Antibody variants against a bacterial HTH HARE-type domain-containing protein

The starting design is an antibody Fv that sits over the end of a helix in a bacterial HTH HARE-type domain-containing protein, with its light chain reaching a neighbouring strand. All structures and effects described here come from computational prediction, not from measurement.

Target sequence: MTLHEAIIKLLKEKGTPMTTTEIANALNENKWYLKKDKSEITPFQIHGRTKNYDKLFRRLGNTVYLVTD

Starting design: VH: EVQLVQSGAEVKKPGSSVKVSCKASGGTFRRSRFSWVRQAPGQGLEWMGVINLKWGLINYAQKFQGRVTITADESTSTAYMELSSLRSEDTAVYYCARYDMEDPVSSPYYWGQGTLVTVSS VL: NFMLTQPHSVSESPGKTVTISCTRSSGSILPLFLQWYQQRPGSAPTTVIYEGSNRPSGVPDRFSGSIDSSSNSASLTISGLKTEDEADYYCQSRDINRGAEVFGGGTKLTVL

Modelled complex:
Amino acid sequence: MTLHEAIIKLLKEKGTPMTTTEIANALNENKWYLKKDKSEITPFQIHGRTKNYDKLFRRLGNTVYLVTD
Amino acid sequence: EVQLVQSGAEVKKPGSSVKVSCKASGGTFRRSRFSWVRQAPGQGLEWMGVINLKWGLINYAQKFQGRVTITADESTSTAYMELSSLRSEDTAVYYCARYDMEDPVSSPYYWGQGTLVTVSS
Amino acid sequence: NFMLTQPHSVSESPGKTVTISCTRSSGSILPLFLQWYQQRPGSAPTTVIYEGSNRPSGVPDRFSGSIDSSSNSASLTISGLKTEDEADYYCQSRDINRGAEVFGGGTKLTVL
Repeated sequence: MTLHEAIIKLLKEKGTPMTTTEIANALNENKWYLKKDKSEITPFQIHGRTKNYDKLFRRLGNTVYLVTD
Repeated sequence: EVQLVQSGAEVKKPGSSVKVSCKASGGTFRRSRFSWVRQAPGQGLEWMGVINLKWGLINYAQKFQGRVTITADESTSTAYMELSSLRSEDTAVYYCARYDMEDPVSSPYYWGQGTLVTVSS
Repeated sequence: NFMLTQPHSVSESPGKTVTISCTRSSGSILPLFLQWYQQRPGSAPTTVIYEGSNRPSGVPDRFSGSIDSSSNSASLTISGLKTEDEADYYCQSRDINRGAEVFGGGTKLTVL
């Protein structure tokens, strides 16, 4: 699955907004998404991906929300 | 293969509490989400709250905040809902519903048989 | 906070097609969280549609679900109606940012 799909699944599964650090930590533990070089996922990458997918995600500070409006 | 078996019917007096159990079999209990939903006679389904065991989170409907307590016991694979300060309008069938996070379905998928709680003076 | 609104009742003859609507009052209706439940008299609910359009194993393909974003509604469609389809039907969604679940008011389907 893509990184943005993994973030959606994680937010859906937890059922609350999550910080970029919480998302990165959870995805590094569960391995739902793996980079080709197998390096860790960083909060910076979560921030960038959620910014690029602003039809799916909204951020307030470091906290990521699913867009529902 | 997933089954939810609830405790038997109860008759309660106003002002007392009731604790309904929901024993789960199949799936992975600690990765499950358990919702509690009630249905008064002739009425629709009313969400009461949820426990998300994987994430250790509990959310209650605002209407029941302060009166409802949802818990789980992993050693017995049982979820519980306790409703306090009972009133006659709390007479309903109480359902548990389970979502297993190993399953791609994202909301209650399997339902218990229901537990009738009658609150009478 | 949002509500899901369903018609109180619908009726149709055996062999015909019925559609039950479920309209979200605010915010976008999303298939990701949208479920449909069937409840026969005296029985617990059972899931007939999950994630807007998927059928669980054992649910006949005459049951289908769809989302119309322009009307902000979901629909459960039952074709080839049978007398056994007479039941109450509920839609359900989640307010994931509040961690809440929301049920529609339910629709009584009568098959005459």

HC and LC mark the antibody's heavy and light chains, and numbering runs sequentially along each chain. HC N52 hydrogen-bonds to the backbone of target E13 and K14. Target E13 also takes a salt bridge from HC K54, a hydrogen bond from HC W55 and a contact from HC M101, while HC W55 and L57 rest against target K14. LC L32, F33, E51, R94 and I96 surround target K12, and LC N97 and S28 hydrogen-bond to the backbone of target L66 and T68, respectively.

For binding to the target, LC E51->Y is predicted to be detrimental. The glutamate forms a salt bridge with target K12, which a neutral tyrosine cannot make. That loss is a plausible cause, although the mutant cannot be placed reliably on the target.

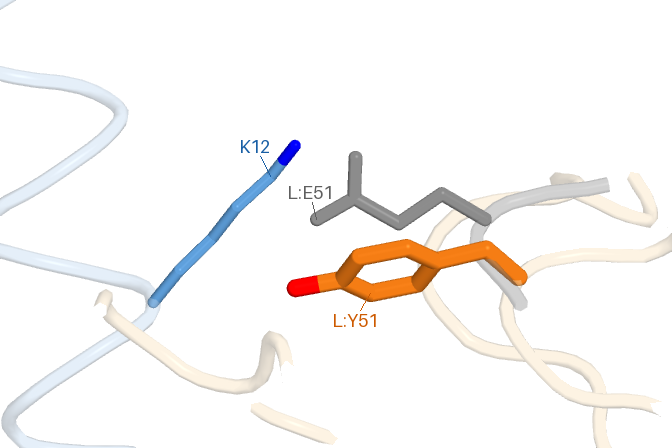
LC E51->Y beside target K12, with the old side chain in gray, the new one in orange and the target in blue. Each close-up shows one of several predicted models, with close polar atoms joined by dashes; the text follows the consensus of the predictions, so the two can differ.

The HC Y99->W + HC V105->P mutant is predicted to perform better than the starting design and becomes the best design so far. Neither old residue has a steady contact, whereas the tryptophan lies against target K12 and E13 and the proline against target W32. HC D103 also gains a hydrogen bond to target W32, and HC P104 reaches target M1. Proline may stiffen this loop, CDR-H3, in a useful shape, but the two edits are not separated here.

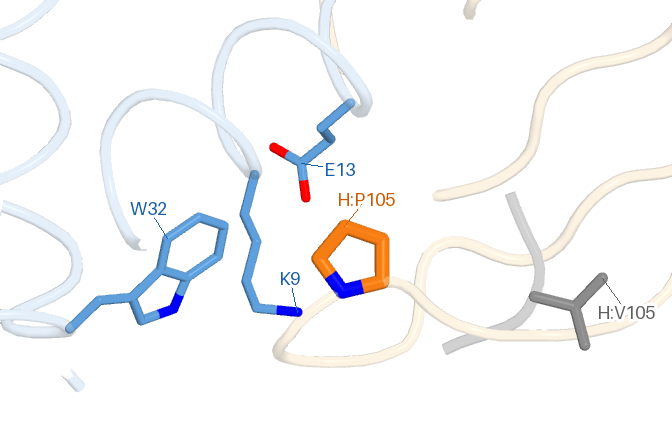
HC V105->P near target K9, E13 and W32, with the old binder laid onto the new pose.

If we introduce HC P105->E + LC I96->V, we expect looser binding. The glutamate gives up the proline's contact with target W32, and the neighbouring contacts of HC D103 with target W32 and HC P104 with target M1 disappear. Valine, one carbon smaller than isoleucine, keeps target G15 and L66 but no longer reaches target L11 and K12.

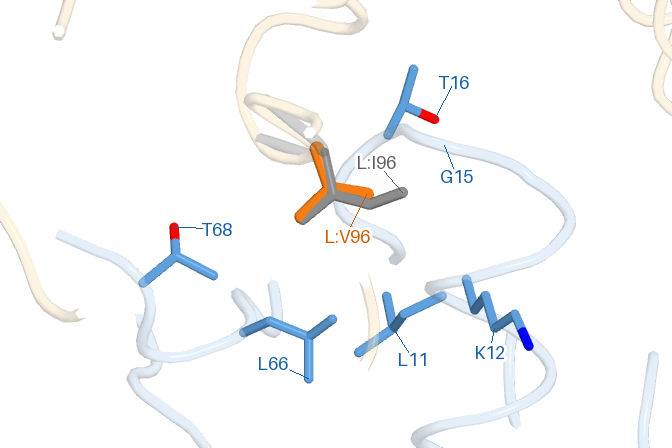
LC I96->V among target L11, K12, G15 and L66.

For predicted binding, HC M101->L + LC S28->G is detrimental. The leucine still touches target E13, and the glycine keeps the backbone hydrogen bond with target T68, so the edited sites do not explain the result. The cost may be indirect, since HC D103 loses its bond to target W32 and HC P104 leaves target M1.

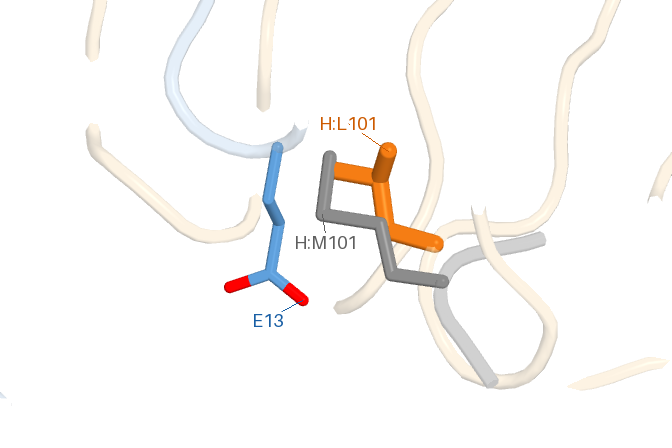
HC M101->L beside target E13.

The LC I96->Y + LC G99->I mutant is computed to perform worse than the best design so far. The tyrosine hydrogen-bonds to the backbone of target T16, the new isoleucine leans on the same residue, and LC L30 meets target T68. However, the tyrosine lacks the old contact with target K12, LC N97 loses its bond to target L66, and CDR-H3 loses contacts with target W32 and M1. The added bulk may shift the antibody on its site.

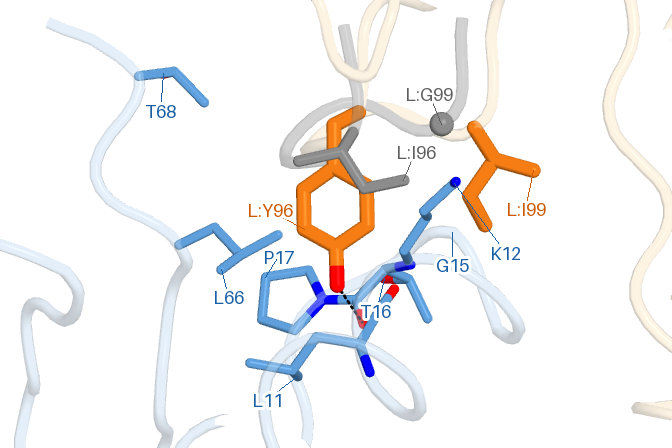
LC I96->Y + LC G99->I near target L11, G15, T16 and L66.

With HC D100->L, we expect tighter binding, and the edit is carried forward. Neither side chain touches the target consistently, so contacts offer no explanation. Replacing a charge with a hydrophobic group may help CDR-H3 settle into its bound shape.

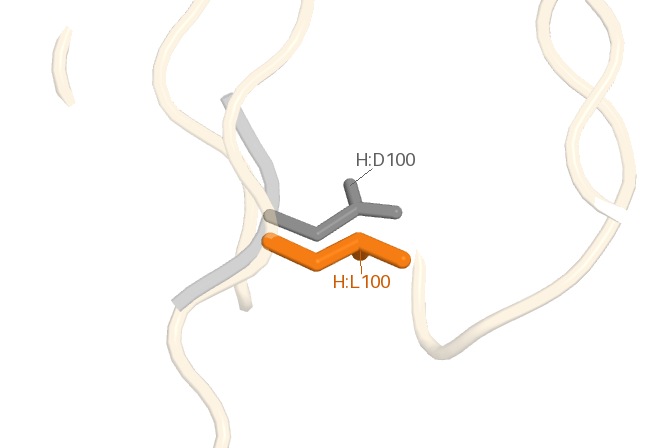
HC D100->L, with no target residue close enough to be drawn.

For binding to the target, HC W55->F + HC W99->R is predicted to be strongly detrimental. HC W55 covers target L10, E13, K14 and M18 and donates a hydrogen bond to target E13, which phenylalanine cannot do. At HC 99, arginine would put a positive charge where an aromatic ring meets target K12. Both explanations are tentative because the mutant's position is uncertain.

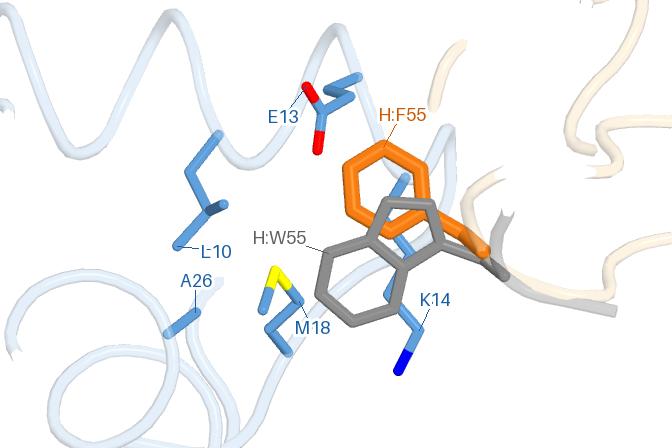
HC W55->F near target L10, E13, K14 and M18, with the mutant laid onto the earlier design's pose.

The HC D103->V + LC I96->V mutant is predicted to fare far worse than the best design so far. Valine at HC 103 loses the aspartate's hydrogen bond and contact with target W32, and HC P104 and P105 come away from target M1, E13 and W32. The LC valine gains a backbone hydrogen bond with target T16 but again falls short of target L11. Either loss could contribute.

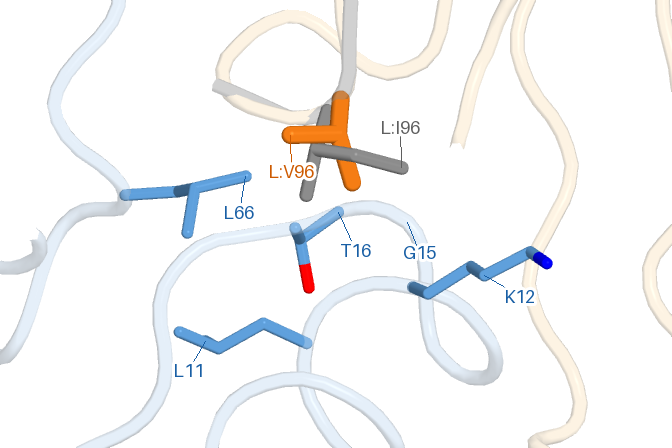
LC I96->V among target L11, G15, T16 and L66.

If we introduce HC K54->E + LC I96->A, we expect much looser binding. The charge reversal would turn a salt bridge with target E13 into repulsion, and alanine is probably too short to span target L11, G15 and L66 as isoleucine does. No dependable placement of the mutant is available to confirm either idea.

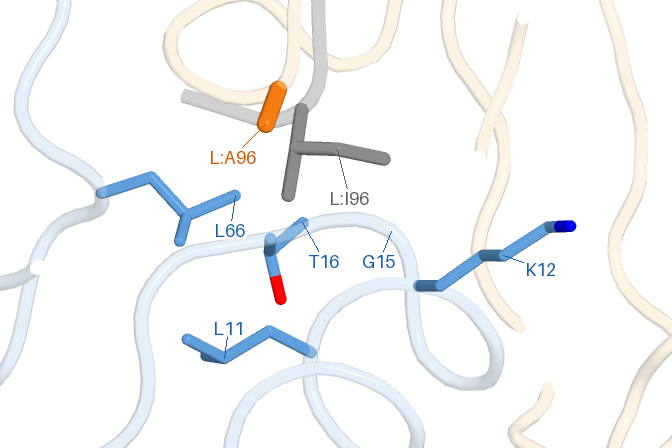
LC I96->A near target L11, G15 and L66, with the mutant laid onto the earlier design's pose.

For modelled binding, LC S26->G + LC G27->N + LC E51->Y is highly detrimental. The original serine and glycine only graze the target's C-terminal end, whereas the glutamate pairs with target K12. As with LC E51->Y alone, the complex has no well-defined arrangement, which suggests that the tyrosine bears part of the cost.

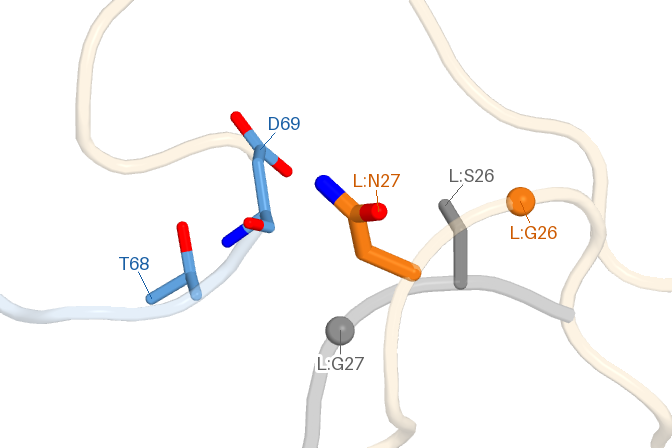
LC S26->G + LC G27->N beside target T68 and D69.

The HC D103->N mutant is predicted to perform about on par with the best design so far, which keeps its aspartate. Asparagine preserves both the hydrogen bond and the packing with target W32, although HC P105 slips off target E13. This position appears to need a hydrogen-bonding group more than a negative charge.

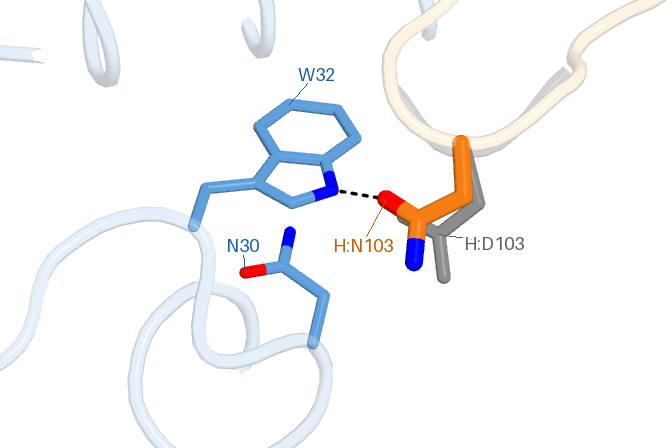
HC D103->N beside target N30 and W32.

With HC M101->I + LC L30->N + LC R94->Q, we expect much tighter binding, and all three edits are carried forward. The isoleucine stays against target E13, and the asparagine just brushes target I8. The glutamine keeps arginine's bond to the backbone of target K12 and adds one to its side chain, while removing a positive charge beside that lysine. HC R33 and LC E51 also gain contacts with target K12, though HC W55 and D103 lose some packing. A better setting for the lysine is a plausible reason, but no single edit can be credited.

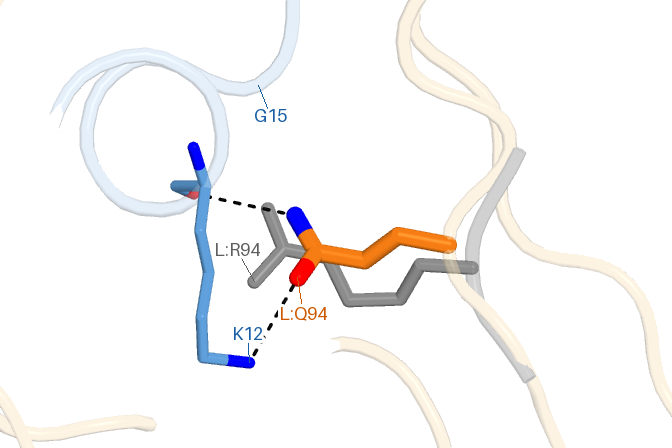
LC R94->Q beside target K12 and G15.

For binding to the target, LC F33->I is computed to be detrimental. The phenyl ring spans target I8, K12 and L66, whereas isoleucine reaches only the lysine. LC E51 regains its salt bridge with target K12, but this apparently does not make up for the lost hydrophobic cover.

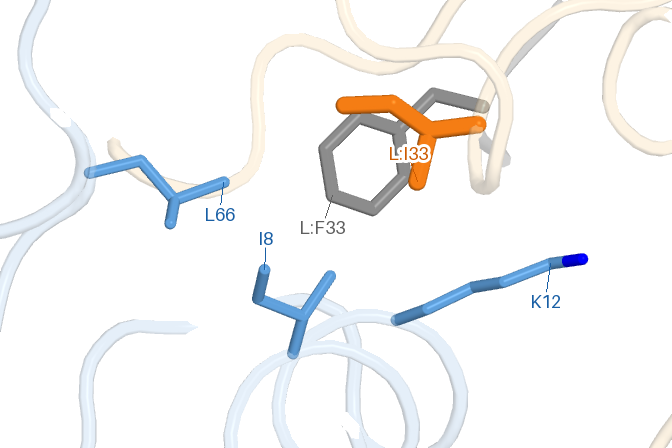
LC F33->I among target I8, K12 and L66.

The HC N52->W + LC Q94->W mutant is predicted to perform far worse than the best design so far. The two amides hydrogen-bond to the backbone of target K12, E13 and K14. In their place, the HC tryptophan merely rests on target K14, and the LC tryptophan bonds to target G15. HC R33 and W55 also lose hydrogen bonds, suggesting that large rings disrupt the polar network at the helix end.

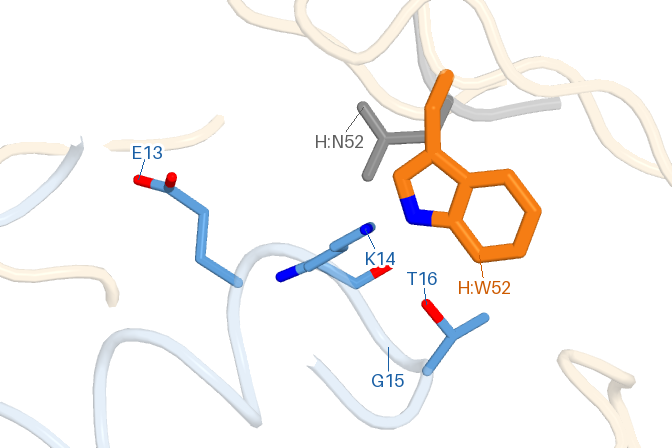
HC N52->W near target E13, K14, G15 and T16.

If we introduce HC L57->Q + LC I96->Y, we expect much looser binding. Both new side chains hydrogen-bond to target T16, and the tyrosine extends to target P17 and Y65. Elsewhere, HC P105 and LC G27 lose their backbone bonds to target K9 and T68, and LC F33 leaves target I8. Local gains may come at the expense of the wider fit, though the contacts do not clearly account for so large a drop.

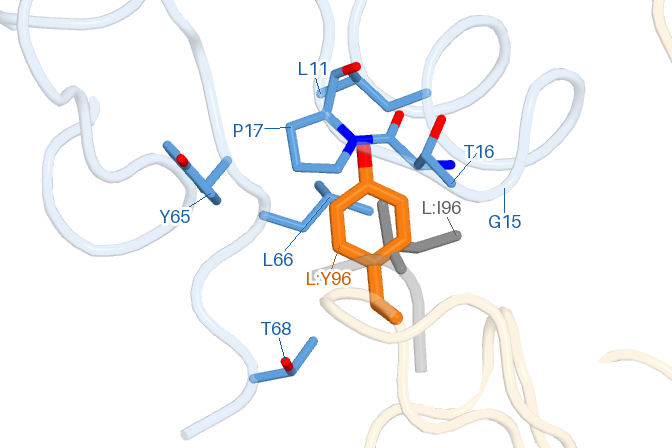
LC I96->Y among target L11, T16, P17, Y65 and L66.

For predicted binding, HC W99->Y + HC E102->L + LC Q94->L is roughly neutral, and the edits are not kept. The tyrosine holds target K12 but not E13, and HC 102 only skims target E13 with either side chain. The LC leucine trades hydrogen bonds with target K12 for packing. A new bond from HC R33 to the backbone of target E13 and a salt bridge from LC E51 to target K12 may offset the losses.

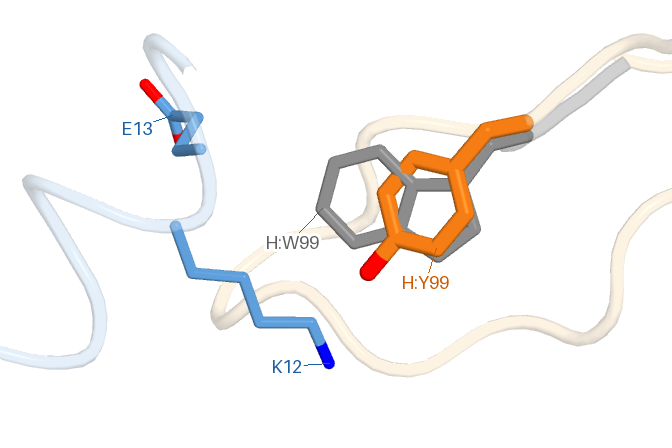
HC W99->Y beside target K12 and E13.

The best design overall carries HC Y99->W + HC D100->L + HC M101->I + HC V105->P + LC L30->N + LC R94->Q. It is predicted to bind far better than the starting design, and its interface is modelled with confidence.

Final design: VH: EVQLVQSGAEVKKPGSSVKVSCKASGGTFRRSRFSWVRQAPGQGLEWMGVINLKWGLINYAQKFQGRVTITADESTSTAYMELSSLRSEDTAVYYCARWLIEDPPSSPYYWGQGTLVTVSS VL: NFMLTQPHSVSESPGKTVTISCTRSSGSINPLFLQWYQQRPGSAPTTVIYEGSNRPSGVPDRFSGSIDSSSNSASLTISGLKTEDEADYYCQSQDINRGAEVFGGGTKLTVL

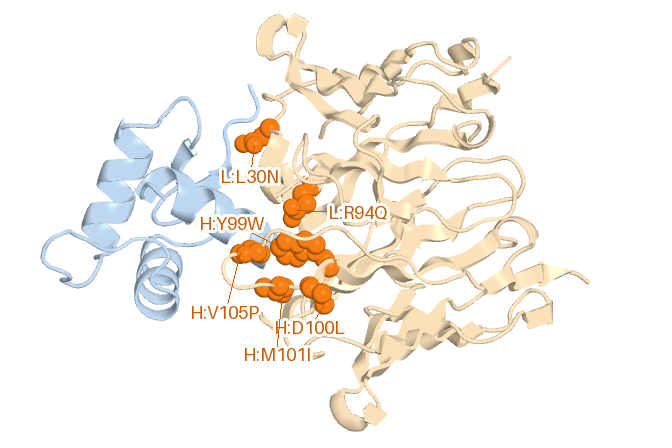
The whole final complex, with the target in pale blue, the binder in pale orange and side chains that differ from the start as orange spheres.

The predictions favor a binder that encloses the helix end at target K12, E13 and K14. That means a small amide at HC 52 for the backbone, and a positive charge at HC 54 and tryptophan at HC 55 for target E13. Around target K12, they favor glutamate over tyrosine at LC 51, an aromatic ring at HC 99 and a medium-sized, uncharged residue at LC 94. On one flank, phenylalanine at LC 33 and isoleucine at LC 96 cover target I8, L11 and L66. On the other, proline at HC 105 and aspartate or asparagine at HC 103 hold target W32, with leucine preferred to aspartate at HC 100 in the same loop.

The predictions disfavor like charges facing target K12 or E13, tryptophans in place of the amides at HC 52 and LC 94, and either smaller or bulkier residues at LC 96, even when the bulk adds contacts. Most of these preferences rest on combined edits, and only those at LC 33, LC 51, HC 100 and HC 103 have support from single edits.